User: What is the target, and where does the binder sit on it?

Advisor: The target is a YafQ family toxin from a type II toxin-antitoxin system of Lacticaseibacillus. The site spans its N-terminal strand and neighboring helices. Every structure and binding effect here comes from a prediction model, not from measurement.

User: The binder is a nanobody, and both chains are numbered sequentially.
Target: MLRINPFKIFVRDYKRCQKKHWTIDELDYVIQLIQEDCHEEELIKKYDDHQLQGKKWDHARDLHVVGGKSGDWLLIYQIIRPQNRVDLLRTGTHDELFGKK
Starting nanobody: DVQLVESGGGLVQAGGSLGLSCAASGTTDDIFIMGWYRQAPGKQREMVATSITERLRNYADSAKGRFTISRDNAKNTVYLQMNSLKPEDTAVYYCNYRDFDEDGPLDDYWGQGTQVTVSS

Predicted structure:
């Protein structure tokens, strides 16, 4: 299993999602699928998991926590294979993560 | 401020079991990372198990399959159940609480430590 490493900004994003009363159990469930590192087909098919484009996001991945391809709740993460680690980078709406920065 | 009180340490024979608990006071209702670290004489403090959220956990390879971290939010308490103990598990075990304040520095709180000794 991968070691979960939440970034400080991810913890802030997570708390914001809790305050909005989003279904945080669904976020925890999908992070657990990533941690188990044996659910690639489910992540791609159900959660629209895919590699982010661009230099800033090299090796980072994006998935939709709810709603599949139509969903707006993103999780941005990165697997660091040599360290057997998953970095949790950001979570929230597309506009929160990309539109204002 | 957060204060941590550990209990449950002691002397146990190899192959035995021991449960640790850590009660936190002064916390808020935000999510906080809590965990157990250990330090043997002459070694660096190392992670044993971490509770990231109510469901998400990390385990060190040496602990995986033998140790279980659990959490009782009603009591603000984290537990470490240690089974199949080995002499190599002998160390001082520390509870850790990490709060991530949006506007402040990273706050990292430690308990006083509890000794676990595993005899052969």
């Amino acid at each position: 299993m991968l070691r979960i490493n939440p970034f400080k900004i991810f913890v802030r994003d997570y708390k914001r999602c809790q305050k909005k009363h989003w279904t945080i159990d669904e976020l925890d469930y999908v992070i657990q699928l990533i941690q188990e590192d044996c659910h690639e087909e489910e992540l791609i098919k159900k959660y629209d998991d895919h590699q982010l484009q661009g230099k800033k996001w090299d090796h980072a991945r994006d998935l939709h926590v709810v709603g599949g391809k139509s969903g707006d709740w993103l999780l941005i993460y990165q697997i660091i294979r040599p360290q057997n680690r998953v970095d949790l980078l950001r979570t929230g709406t597309h506009d929160e993560l990309f539109g204002k920065k | 401020d957060v204060q941590l009180v550990e209990s449950g340490g002691g002397l146990v024979q190899a192959g035995g079991s021991l449960g640790l608990s850590c009660a936190a006071s002064g916390t808020t209702d935000d999510i906080f990372i809590m965990g157990w670290y250990r330090q043997a004489p002459g070694k660096q403090r190392e992670m044993v198990a971490t509770s990231i959220t109510e469901r998400l956990r990390n385990y060190a390879d040496s602990a995986k399959g033998r140790f279980t971290i659990s959490r009782d939010n009603a009591k603000n308490t984290v537990y470490l159940q240690m089974n199949s103990l080995k002499p190599e598990d002998t160390a001082v075990y520390y509870c850790n609480y990490r709060d991530f304040d949006e506007d402040g520095p990273l706050d990292d709180y430690w308990g006083q430590g509890t000794q676990v000794t595993v005899s052969s």
How do they meet?

Advisor: CDR1 lies against the target's Y14 and K15, CDR2 runs from R3 and I4 across to D25, D28 and Q35, and CDR3 covers K8, V11 and R12. This design is the first template, meaning the best so far, on which each variant is built.

User: What does D99→N/D101→G do in the binder's CDR3?

Advisor: Computed binding goes down. D99 forms a salt bridge with the target's K15, and neutral N99 keeps no steady contact. Position 101 only grazes K8 either way, so the lost charge pair is the likelier cause.

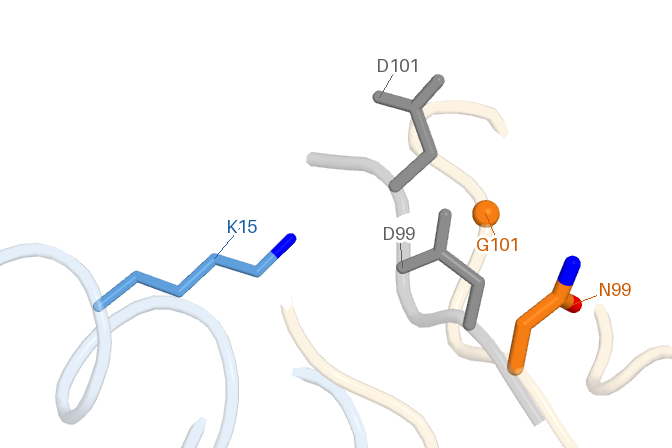
D99→N/D101→G near target K15, with old side chains gray, new ones orange and target residues blue. Only one of the repeated predictions is pictured each time, with dashes for its possible hydrogen bonds; a bond that most other predictions lack is treated as absent in the text.

User: And I52→Y/E102→Y?

Advisor: The predicted effect is strongly negative. In the template, I52 in CDR2 brushes the target's I4 and P6, while E102 rests against R12. The model cannot place the variant confidently, so neither tyrosine can be singled out.

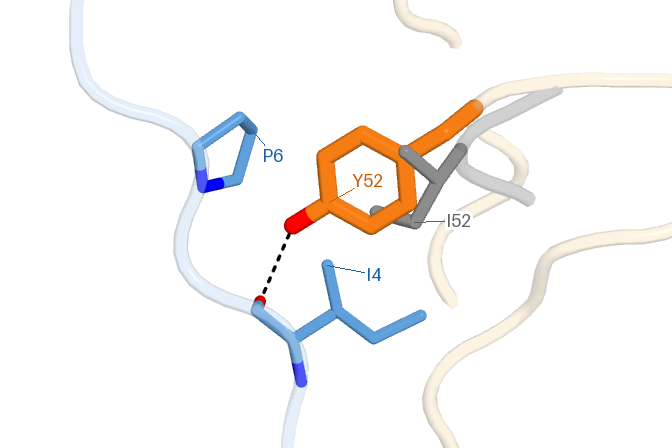
I52→Y beside target I4 and P6.

User: What about I31→D/D99→N/D101→T?

Advisor: The calculation strongly disfavors it. Binder position 31, in CDR1, trades packing on the target's Y14 for V11 and gains a salt bridge to K15. But N99 loses its own bridge, T101 merely skims K8, and binder T53 lets go of D28. The new charge pair apparently cannot offset the losses.

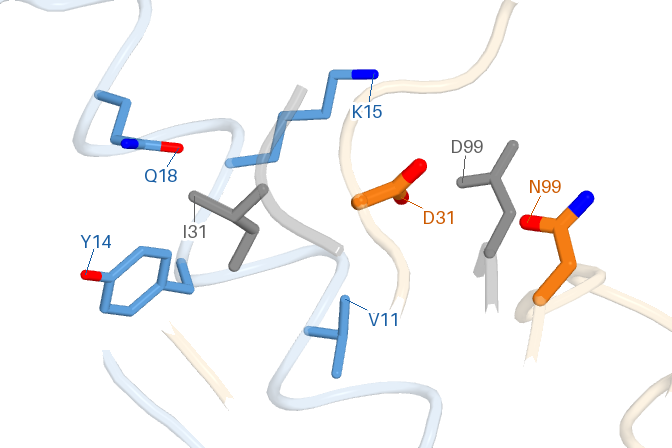
I31→D/D99→N with target V11, Y14, K15 and Q18.

User: How does D30→Y/R57→P/P105→Q fare?

Advisor: It is predicted to destabilize the complex severely, and no reliable pose emerges. Tyrosine cannot keep D30's salt bridge to the target's K15, and proline may distort the backbone through which R57 hydrogen-bonds to Q35. P105 makes only glancing contact with K8.

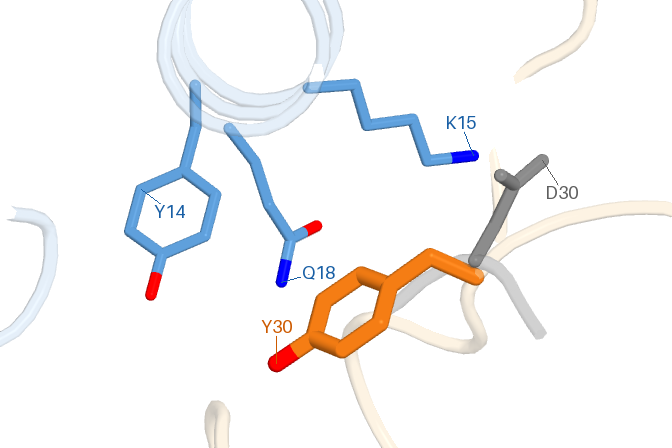
D30→Y near target Y14, K15 and Q18.

User: What happens with I31→W/N58→V?

Advisor: Computed binding drops sharply, leaving the pose uncertain. Tryptophan may be too bulky where the binder's I31 meets the target's Y14 and K15. Valine also lacks the amide of N58, a CDR2 residue that lies on R3 and I4 and hydrogen-bonds to the I4 backbone.

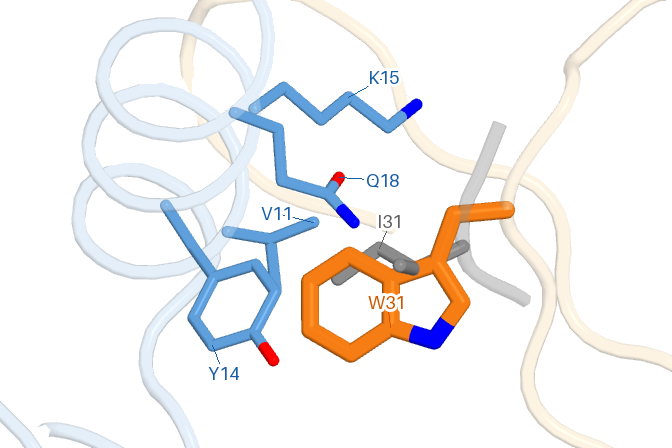
I31→W, laid onto the earlier design's pose, with target V11, Y14, K15 and Q18.

User: And I31→V/L106→V?

Advisor: The predicted effect is positive, and this becomes the template. V31 gives up steady contact with the target's Y14 and K15, while V106 in CDR3 packs against K8, which L106 does not. The shorter side chains may let the loops settle differently, though their contributions cannot be separated.

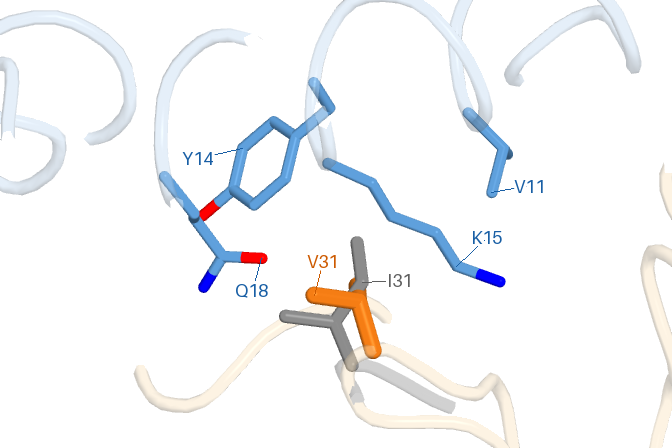
I31→V with target V11, Y14, K15 and Q18.

User: What does R55→W/D103→T/P105→R do?

Advisor: It is predicted to be highly deleterious. Position 55 in CDR2 shifts from the target's D25 to D28, and positions 103 and 105 lose their light touch on K8. An arginine near that lysine could be repelled, but this is only an inference.

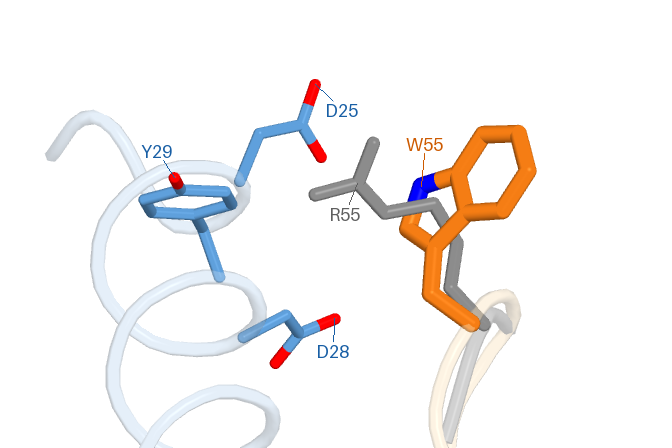
R55→W near target D25, D28 and Y29.

User: What about L56→M/E102→Q/G104→E?

Advisor: Computed binding falls steeply. Binder L56 nestles among the target's I4, D28, I31 and Q32, whereas methionine keeps only I4 and I31. Q102 leaves R12, and E104 loses glycine's backbone hydrogen bond to K8. Binder T53 and N58 also drop their bonds to D28 and Q35, so both loops appear to loosen.

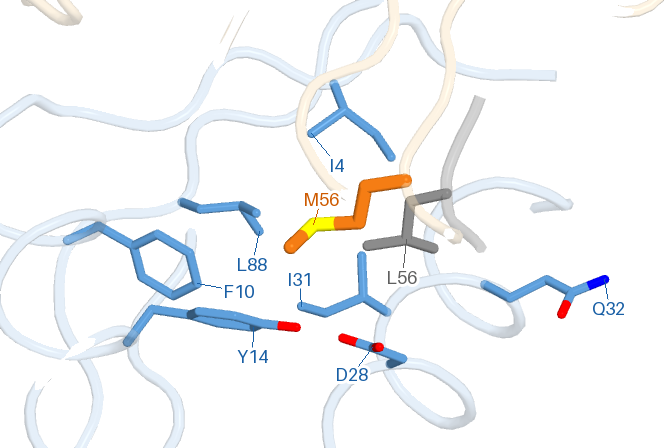
L56→M amid target I4, F10, Y14, D28, I31, Q32 and L88.

User: And L56→Q/D103→N?

Advisor: This pair is heavily disfavored by the calculation, with no dependable pose. D103 hardly reaches the target's K8, so suspicion falls on placing a polar amide against the target's hydrophobic I4 and I31.

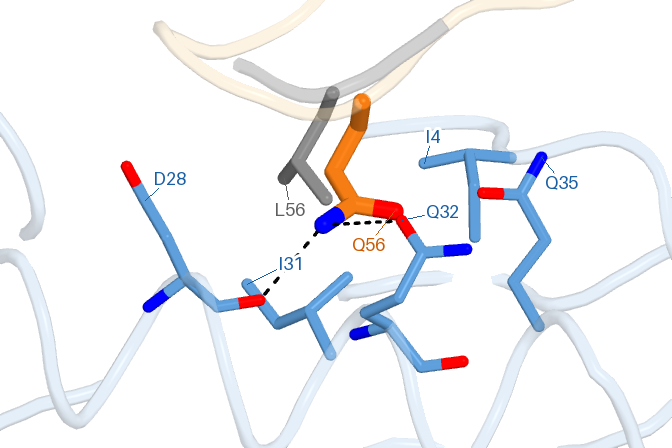
L56→Q with target I4, D28, I31, Q32 and Q35.

User: How does D29→E/N58→I come out?

Advisor: The predicted effect is very negative, and the binder's placement is unresolved. D29 in CDR1 has no steady contact. The template's N58 hydrogen-bonds to both the target's I4 backbone and Q35, which an isoleucine side chain cannot do.

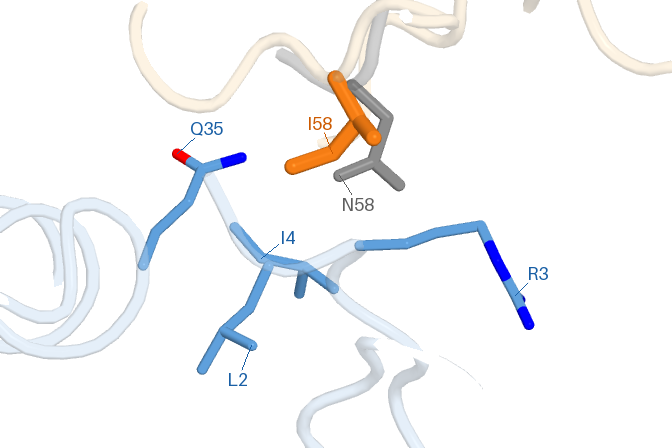
N58→I, laid onto the earlier design's pose, near target L2, R3, I4 and Q35.

User: What about D29→L/I52→M/N58→R?

Advisor: Computed binding goes far down, again without a trustworthy pose. Position 29 has no contact to lose, and I52 leans on the target's I4. Arginine at 58 may be too long for asparagine's hydrogen bonds, and it brings positive charge toward the target's R3.

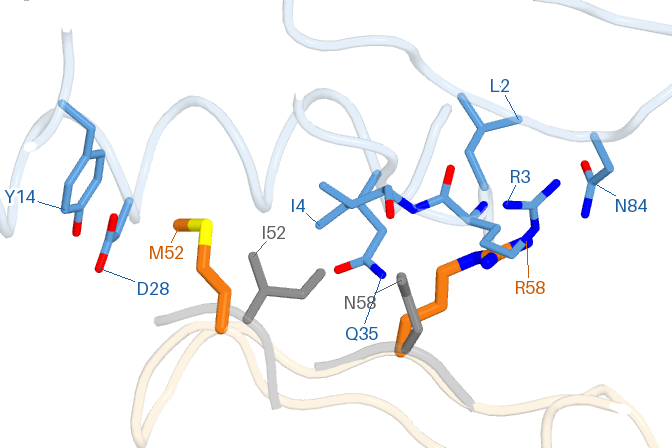
I52→M/N58→R, laid onto the earlier design's pose, with target L2, R3, I4, Y14, D28, Q35 and N84.

User: And N58→D/D103→R?

Advisor: It is predicted to destabilize the complex greatly. D58 keeps the bond to the target's I4 backbone and adds a salt bridge to R3, but loses I4 packing and the Q35 bond. R103 drifts off K8. Aspartate lacks asparagine's donor group, which may matter more than the added charge.

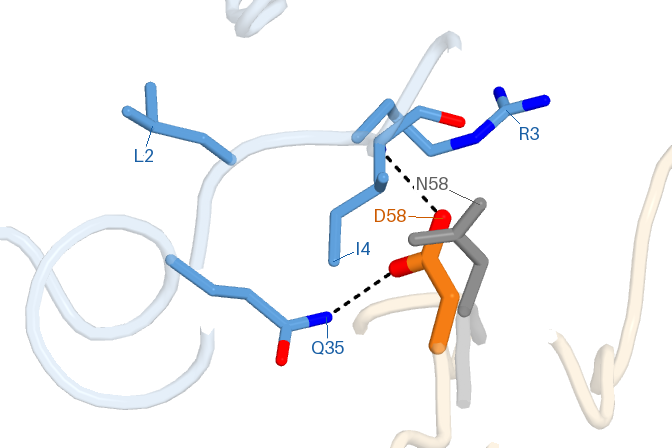
N58→D beside target L2, R3, I4 and Q35.

User: What does D29→E/D103→P do?

Advisor: It is predicted to be neutral, so the template stays. Position 29 remains free of steady contact, and proline grazes the target's K8 as aspartate does. This points to N58→I as the costly part of the earlier variant containing D29→E.

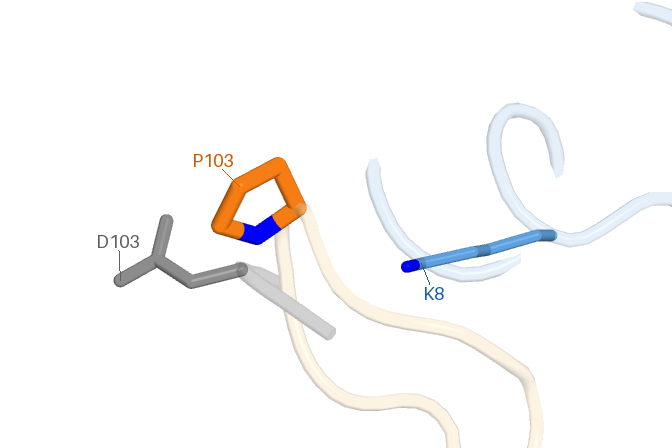
D103→P near target K8.

User: How about I52→M/F100→V?

Advisor: The calculation disfavors it by a wide margin. M52 moves from the target's I4 to P6, F10, Y14 and L88, and binder R55 gains contacts with D28, Y29 and Q32. V100 in CDR3 still meets K8 and V11. The contacts do not explain the drop, though valine offers less surface than phenylalanine.

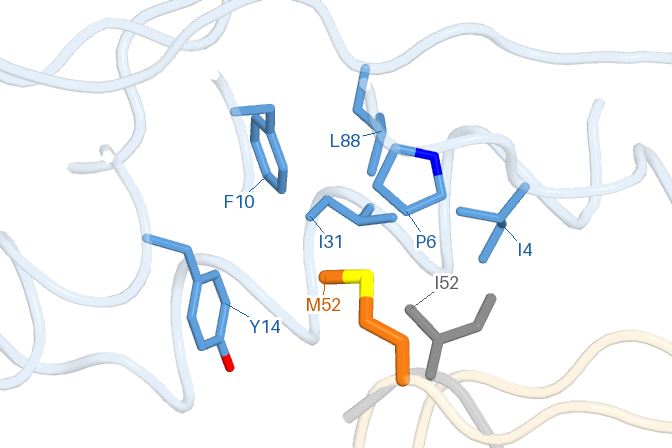
I52→M among target I4, P6, F10, Y14, I31 and L88.

User: And D29→L/D30→S/R57→I?

Advisor: Computed binding is essentially unchanged, and the mutations are not kept. L29 makes no steady contact, and S30 just brushes the target's K15. I57 retains the hydrogen bond to Q35, which uses the backbone and so needs no arginine.

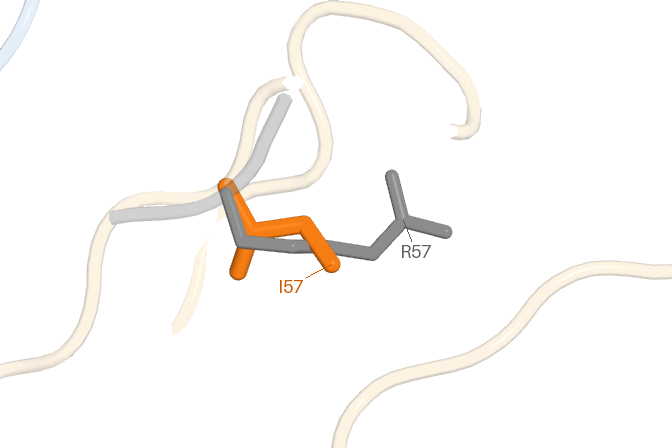
R57→I, with no target residue close enough to draw.

User: What happens with R57→L/F100→W/E102→D?

Advisor: The predicted effect is negative. L57 keeps the backbone bond to the target's Q35, and D102 stays on R12. W100 adds P6 and F7 to its K8 and V11 contacts, but binder T53 loses its hydrogen bond to D28. The larger ring may nudge the binder out of position.

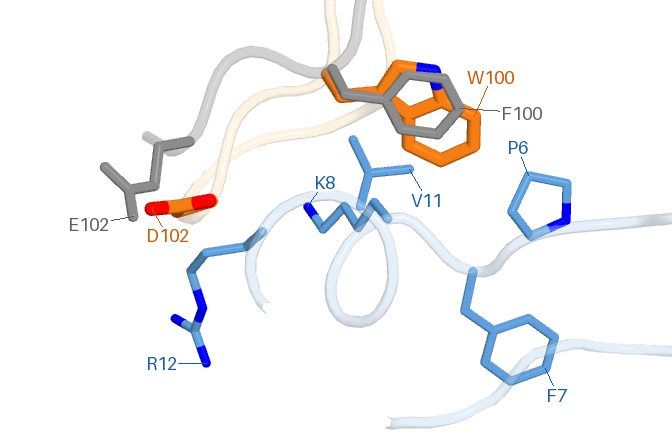
F100→W/E102→D with target P6, F7, K8, V11 and R12.

User: What about I52→K/D103→E/V106→Q?

Advisor: It is predicted to be very deleterious, and the pose is in doubt. Lysine brings a charge to the hydrophobic spot by the target's I4, while glutamine replaces the valine that packs on K8. Either could matter more than lengthening the peripheral D103.

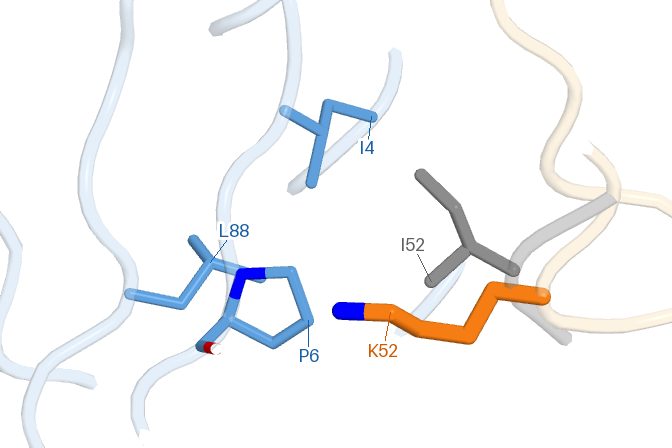
I52→K, laid onto the earlier design's pose, near target I4, P6 and L88.

User: And F100→I/D101→G/D103→S?

Advisor: Computed binding declines sharply. I100 loses the target's V11 and scarcely reaches K8, S103 has no steady contact, and the backbone hydrogen bonds from binder positions 101 and 104 to K8 disappear. The aromatic ring may help hold this loop in place.

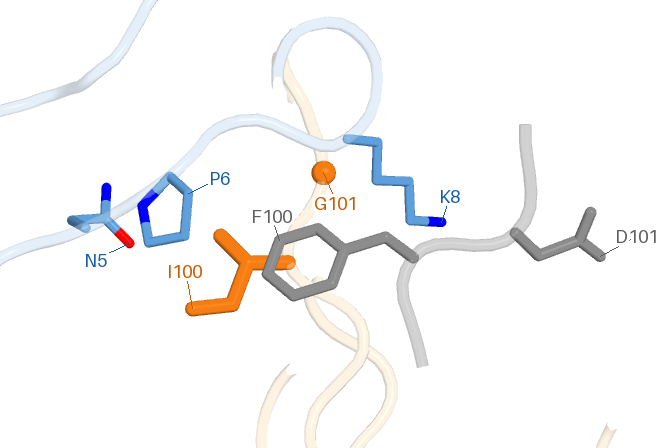
F100→I/D101→G, with the old binder laid onto the new pose, near target N5, P6 and K8.

User: How does D30→S/I52→F/R55→L fare?

Advisor: It is favored by the calculation and becomes the template. F52 leaves the target's I4 for P6, F10 and Y14, a nonpolar patch that plausibly suits an aromatic ring. L55 moves from D25 to D28 and Q32, and S30 lightly touches K15 and Q18. Binder V31 gains V11, while T53 comes off Y14. No single mutation can take the credit.

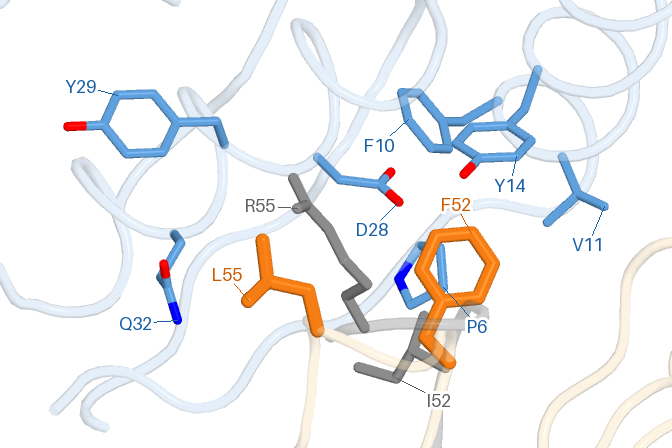
I52→F/R55→L with target P6, F10, V11, Y14, D28, Y29 and Q32.

User: Which design is best overall?

Advisor: The one carrying D30→S/I31→V/I52→F/R55→L/L106→V. Its computed binding is far above the starting design's, and its modelled interface is confident.
Final nanobody: DVQLVESGGGLVQAGGSLGLSCAASGTTDSVFIMGWYRQAPGKQREMVATSFTELLRNYADSAKGRFTISRDNAKNTVYLQMNSLKPEDTAVYYCNYRDFDEDGPVDDYWGQGTQVTVSS

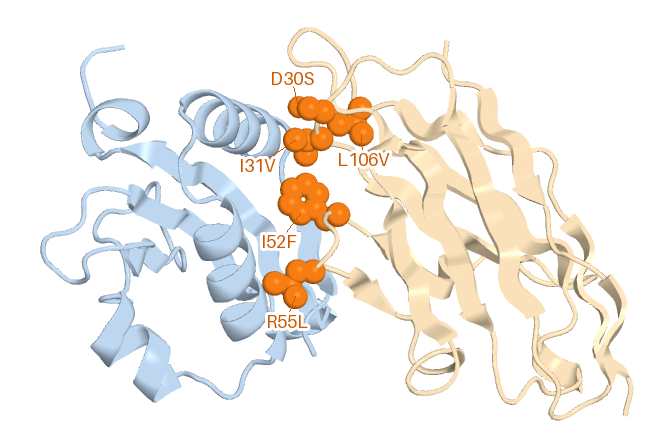
The final complex, with the target pale blue, the binder pale orange and side chains that differ from the start as orange spheres.

User: So what does this target want from a binder?

Advisor: The predictions favor nonpolar packing framed by well-placed hydrogen bonds, though the mutations come in groups and single-position preferences are inferred.

In CDR2, they favor phenylalanine at 52 against the target's P6, F10 and Y14, and leucines at 55 and 56 by D28 and Q32, with L56 also reaching the target's I4 and I31. Binder T53 supplies a hydrogen bond to D28, and N58 offers a neutral amide to the I4 backbone and Q35. Position 57 works through its backbone and tolerates isoleucine.

In CDR3, they favor F100 on the target's K8 and V11, E102 by R12, and G104 and V106 at K8. In CDR1, compact V31 ends up against V11, Y14 and K15, and D29 pairs with K15 in the final model, although earlier variants tolerate changing it.

The calculations argue against replacing binder L56, N58 or F100, against lysine or tyrosine at 52, and against proline at 57. An added salt bridge or broader packing does not ensure better predicted binding, especially when existing hydrogen bonds are lost.